Engineer: The target is an acylphosphatase from Spirochaetota: MISRLYNFRGYVQNVGFRSFVRNIVTQYGITGWVQNMSDGSVSALFEGEKSNIDNAIAKIVNGNGIVEVTDFVVVEEKYLQQRCFKSFFIKF

The starting nanobody, numbered sequentially rather than by an antibody scheme, is: QVQLVESGGGLAQAGGSLRLSCAASGRTISDFTMAWFRQPPGKEREFVAAGAFRFNLTYYADSVKGRFTISRDNAKNTVYLQMNSLKPEDTAVYYCAAIDKYTFSRKADAKYWGQGTQVTVSS

Predicted starting complex, target first:
């Protein structure tokens, strides 16, 4: 099980992106959080199985016709023995 | 440092197929997100496809989805772009690019670029 911290750029604030991310990742059993950053980007921490996180990221990057991720970076990745979060939430 | 060399370009008929190759040397392609960009005549370089191998992600520009496939052969240290159902608007110089393996970008800001290979599709 892994933890990944992502930073997303593009048309990702004020377009429903955090809810879009939450809806996708909960289908893959991912826990953690998503948060708007003051520089216009969105950060998200994903905890789960690597394959599930990879599948979720593919759906997030494809978008939904309104949301558009132009770039992302994995800021940090580490192995987890157990989850730190019990759910996935929008962090304000 | 890494060197990228594209090959497999040329002339195709509309509806035809080509396969481009990008041979890498100096470092393994597993160290990168590998991408294809193209520059149509008189236009800026635009994103075509990427393989973010670390994340099992393949991503395509809308204009090529369902027609083009990015793949790799780690033993040959080579990335491929299979181009099917070619259209005249696919005419461009195609560039292979290497991007940090933890990064994905649609922008033409990759660190390493090949020399390009010309693809021309006639109607």

How does it sit?

Analyst: The prediction cannot place it reliably on the target. All structures here are computed, and calculation rather than measurement decides whether a mutation helps, harms or preserves binding. Each trial is compared with the baseline, the best design so far.

Engineer: What does F55R/L57I do in the nanobody's CDR2?

Analyst: It is predicted to bind worse. An aromatic ring becomes a positive charge and a leucine becomes its beta-branched isomer, but neither design has a dependable placement, so contacts cannot explain the decline.

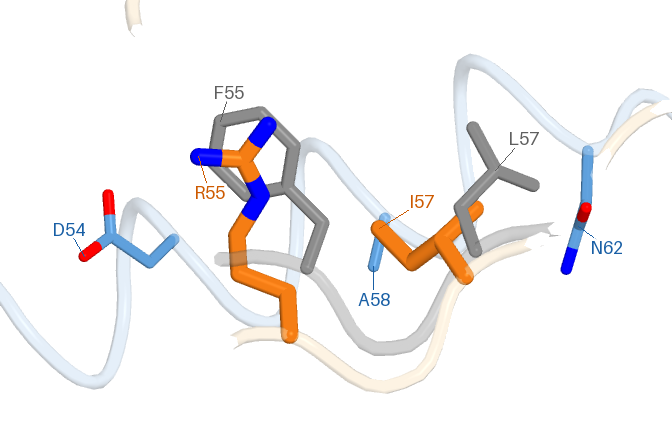
F55R/L57I near target D54, A58 and N62, with the old binder overlaid on the new pose, old side chains gray, new ones orange and target residues blue. The close-ups each come from a single predicted structure, whose polar contacts are dashed; the description keeps to bonds found in a majority of the models.

Engineer: And S105E/R106E, in CDR3?

Analyst: The calculation disfavors it. The loop becomes more acidic and the placement stays uncertain, leaving no contacts to interpret.

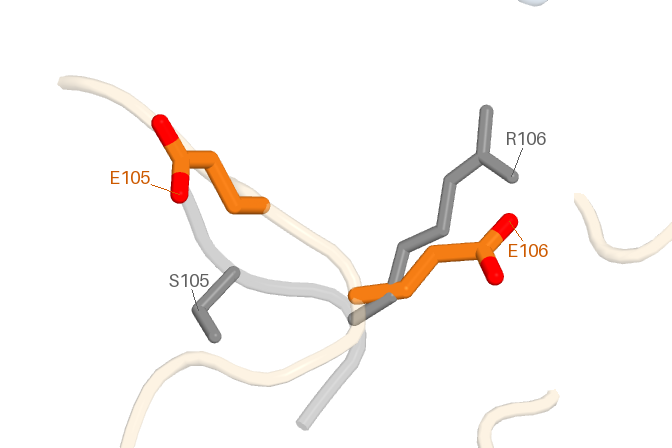
S105E/R106E, with the old binder overlaid on the new pose and no target residue close enough to draw.

Engineer: What about Y102R/K107R, also in CDR3?

Analyst: It is expected to be a much stronger binder and becomes the baseline. A well-defined complex appears, with R102 hydrogen bonding backbone to backbone with target V74, and R107 forming a salt bridge with target D71 on the same strand. Arginine suits that acidic partner, but the mutations arrive together, so neither earns the credit alone.

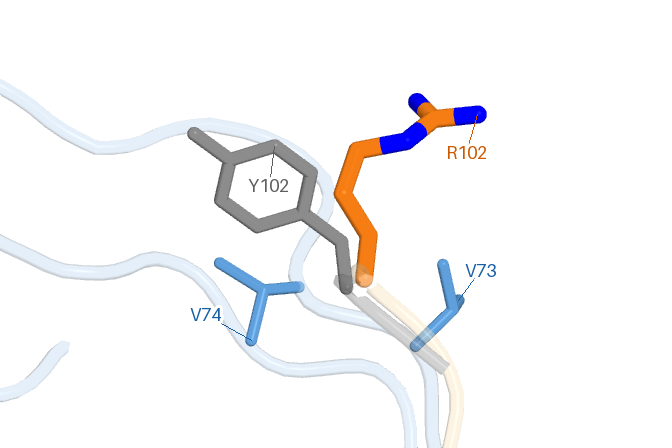
Y102R beside target V73 and V74.

Engineer: How does S105L fare?

Analyst: The modelled interaction gets much weaker. The CDR3 serine only grazes target T70 and D71, yet with leucine the placement becomes unreliable. A bulky, greasy side chain may fit poorly beside these polar residues.

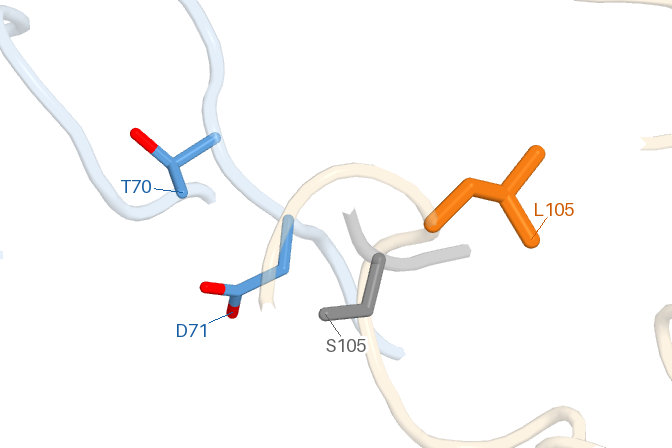
S105L overlaid on the earlier pose, near target T70 and D71.

Engineer: Suppose CDR2 gets F55L.

Analyst: That is far inferior by the score. Phenylalanine rests against target R4, whereas leucine lies against target F72. The nanobody's R54 also loses a backbone hydrogen bond to target K50, and its R106 loses nonpolar contact with target E68. A flat ring probably suits the arginine's face better than leucine does.

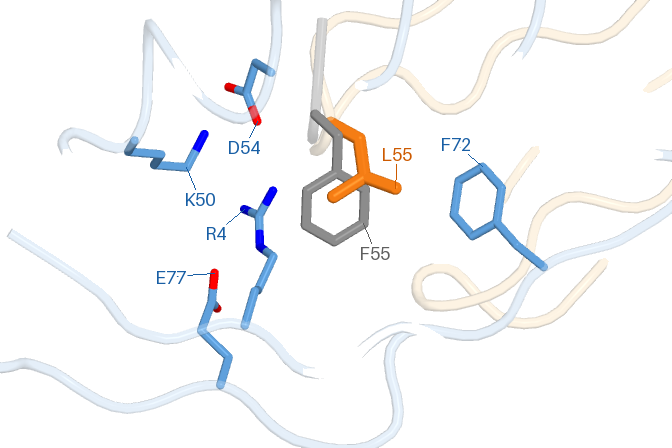
F55L among target R4, K50, D54, F72 and E77.

Engineer: What happens with L57S/F104V?

Analyst: It is predicted to bind far worse. In the baseline, L57 in CDR2 nestles against target A58, on a helix, and F72, on the strand. F104 in CDR3 likewise spans target V61 and F72, and shares a backbone hydrogen bond with F72. With both shrunk, no reliable complex remains, though this trial cannot divide the blame.

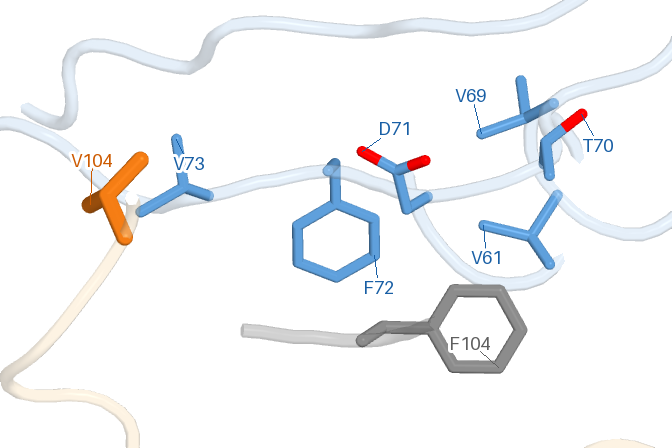
F104V from the double mutant, overlaid on the earlier pose beside target V61 and V69 through V73.

Engineer: And L57S alone?

Analyst: This too is expected to be a much weaker binder, with an uncertain placement. Small, polar serine presumably cannot replace leucine's hydrophobic cover over target A58 and F72.

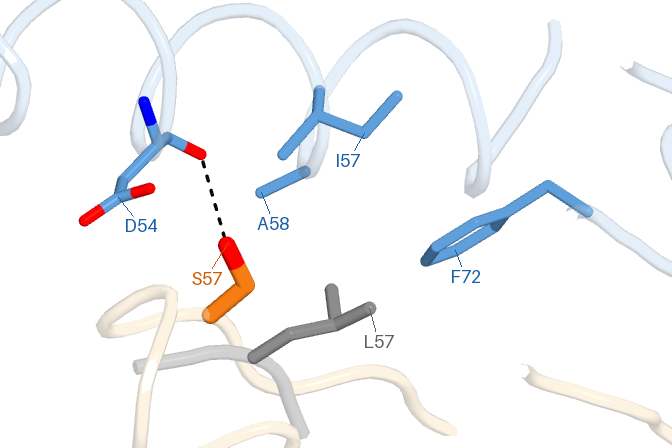
L57S near target D54, I57, A58 and F72.

Engineer: What does S105E do by itself?

Analyst: The calculation strongly disfavors it. Serine's light contact with target T70 and D71 gives way to a poorly defined complex. Glutamate could repel D71, but uncharged leucine also fares badly here, so limited room is a plausible shared cause.

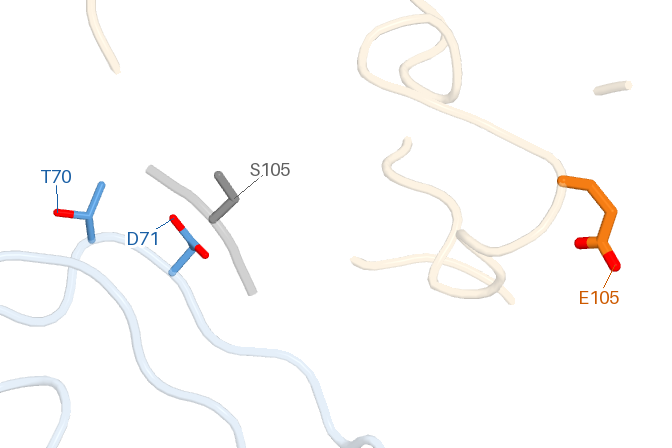
S105E overlaid on the earlier pose, near target T70 and D71.

Engineer: How about F104V on its own?

Analyst: The modelled interaction weakens sharply, and the nanobody again lacks a trustworthy placement. Valine is hydrophobic, but probably too short to span target V61 and F72 as the ring does.

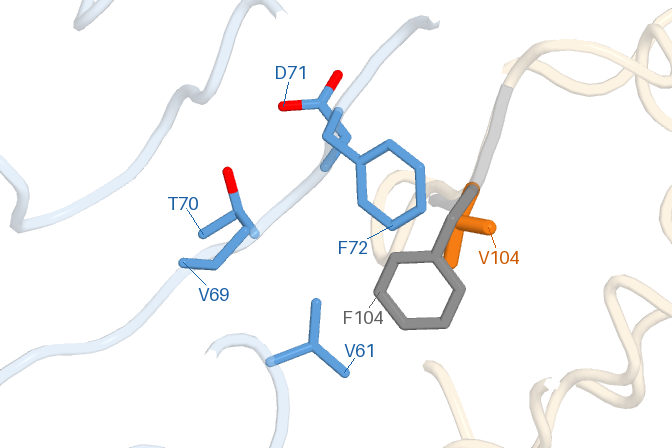
F104V beside target V61 and V69 through F72.

Engineer: What comes of T103R, in CDR3?

Analyst: It is predicted to bind better and is carried into the baseline. Threonine only brushes target F72 and V73, while arginine settles against V73, probably helped by its long aliphatic stem. The nanobody's R107 also gains a hydrogen bond to target T70.

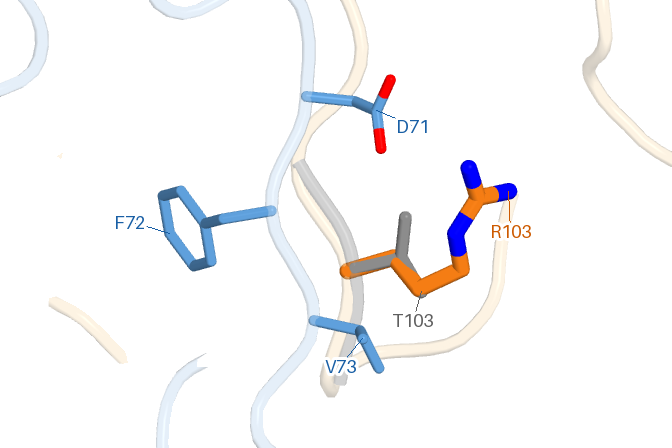
T103R beside target D71, F72 and V73.

Engineer: And S105E/R106Y on that baseline?

Analyst: By the score it is far inferior, and the placement turns uncertain. Baseline S105 hardly engages target T70 and D71, but R106 lies against target E68 and forms a salt bridge with it, hydrogen bonds to the V69 backbone, and pairs backbones with T70. Tyrosine cannot supply that charge. Still, S105E alone does harm on the previous baseline, so the tyrosine's share is unknown.

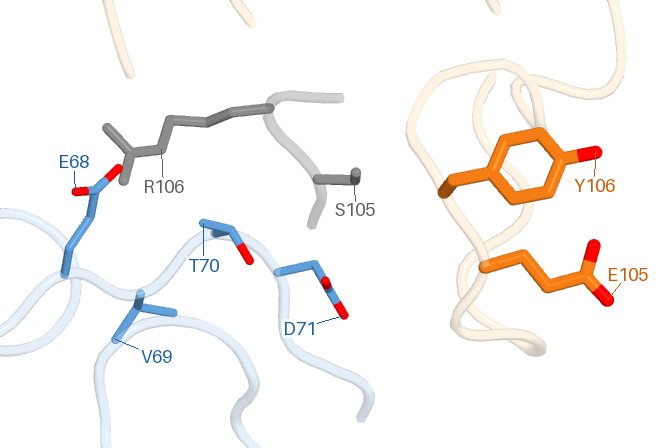
S105E/R106Y overlaid on the earlier pose, beside target E68 through D71.

Engineer: What does K101G change?

Analyst: Predicted binding stays about the same, so the baseline stands. Neither residue at this CDR3 position makes a lasting target contact. The nanobody's R54 no longer sits close to the like-charged target R4, but that brings no evident gain.

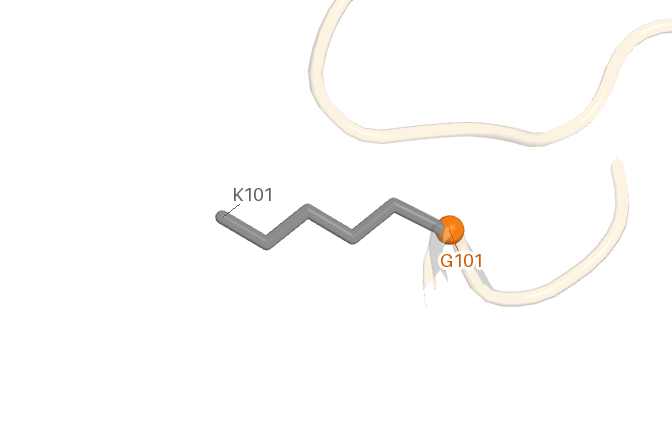
K101G, with no target residue close enough to draw.

Engineer: How does L57S fare now that R103 is present?

Analyst: It is expected to be a weaker binder, though the drop is smaller than before. The complex stays defined, with serine just skimming target D54 and A58 where leucine covers A58 and F72. The nanobody's R106 gains a hydrogen bond to the target V61 backbone but loses its packing and salt bridge with E68. Hydrophobic bulk again seems useful at 57.

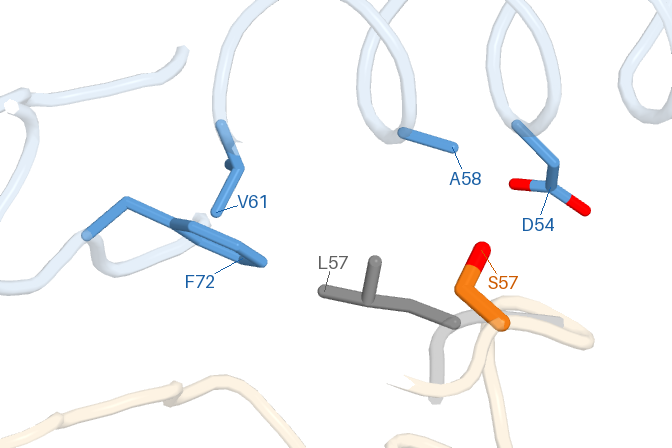
L57S near target D54, A58, V61 and F72.

Engineer: What about F55G?

Analyst: It is heavily disfavored by the calculation. In this baseline the ring lies against target R4, F72 and V74, while glycine keeps no stable contact. The nanobody's F53 takes up contact with F72 and V74, apparently without compensating. Its R54 escapes the like charge of target R4 but loses its backbone hydrogen bond to K50 and its salt bridge with E77.

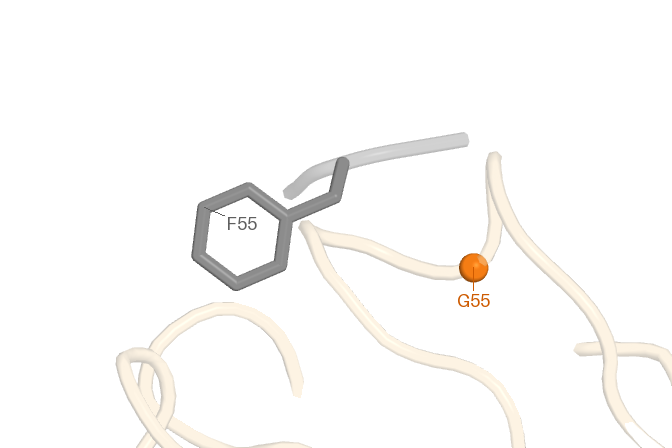
F55G, with the old binder overlaid on the new pose and no target residue close enough to draw.

Engineer: And R107A, in CDR3?

Analyst: The modelled interaction gets far weaker, and no dependable placement survives. Alanine can make neither arginine's salt bridge with target D71 nor a side-chain hydrogen bond to T70, which suggests that R107 anchors the loop.

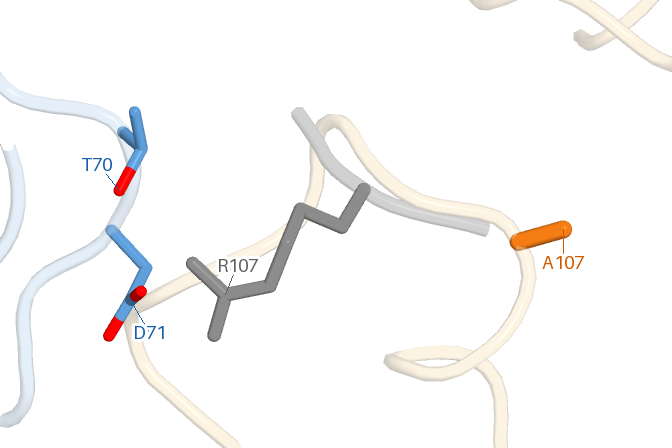
R107A overlaid on the earlier pose, near target T70 and D71.

Engineer: What does F55Y do?

Analyst: It is superior by the score and becomes the baseline. Tyrosine keeps the contacts with target R4, F72 and V74, and the nanobody's R54 is no longer close to R4. Easing that repulsion may help, although K101G does so without benefit, so the contacts do not fully explain the gain.

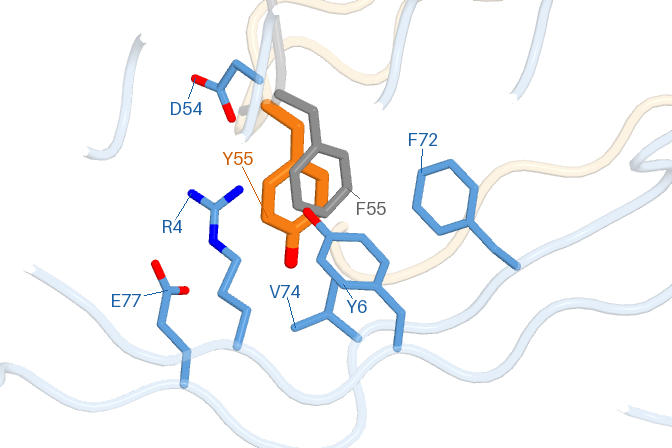
F55Y among target R4, Y6, D54, F72, V74 and E77.

Engineer: How does F104V fare alongside R103 and Y55?

Analyst: It is predicted to bind much worse. Valine keeps the backbone hydrogen bond and side-chain contact with target F72 but no longer reaches V61. The nanobody's R106 also loses its packing and salt bridge with target E68. Backbone pairing apparently cannot make up for the ring's lost reach.

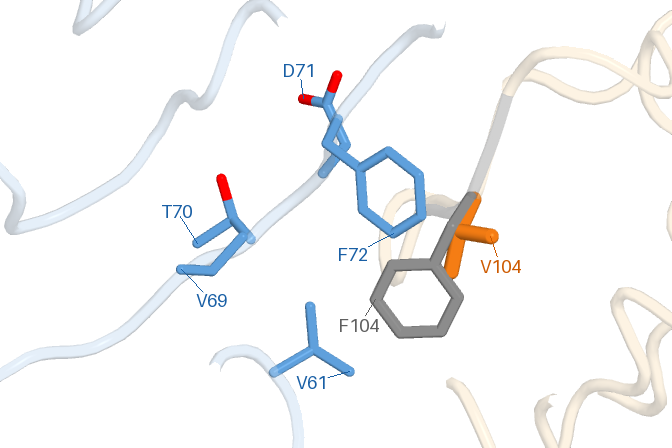
F104V beside target V61 and V69 through F72.

Engineer: Which design comes out best overall?

Analyst: The one carrying F55Y/Y102R/T103R/K107R, which has a confidently modelled interface and is expected to be a far stronger binder than the start: QVQLVESGGGLAQAGGSLRLSCAASGRTISDFTMAWFRQPPGKEREFVAAGAFRYNLTYYADSVKGRFTISRDNAKNTVYLQMNSLKPEDTAVYYCAAIDKRRFSRRADAKYWGQGTQVTVSS

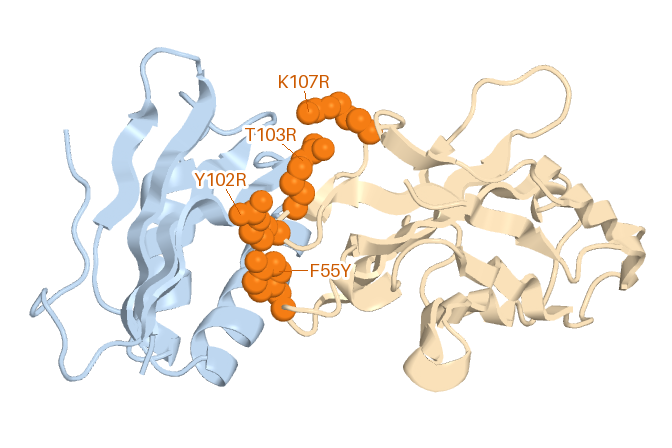
The final complex, with the target pale blue, the binder pale orange and side chains that differ from the start as orange spheres.

Engineer: So what does this target want from a binder?

Analyst: The predictions favor a CDR3 that runs along the target's strand, with nanobody residues 102, 104 and 106 pairing backbones with target V74, F72 and T70. Arginines meet the acidic residues there: R106 pairs with target E68, and R107 with D71. In the final design, R103 also reaches D71 while resting on V73.

They also favor hydrophobic cover around target F72. That means an aromatic ring at nanobody position 104 reaching target V61, leucine at 57 against target A58, and a ring at 55 over target R4 and V74, with tyrosine the best of those tried. The nanobody's R54, N56 and Y59 add contacts with target K50 and E77, D54, and V61 respectively, though none is tested by mutation.

Position 101 tolerates glycine, and 105 does best as the small serine. The predictions argue against leucine or glutamate at 105, smaller side chains at 55, 57 or 104, and stripping away the arginine at 107.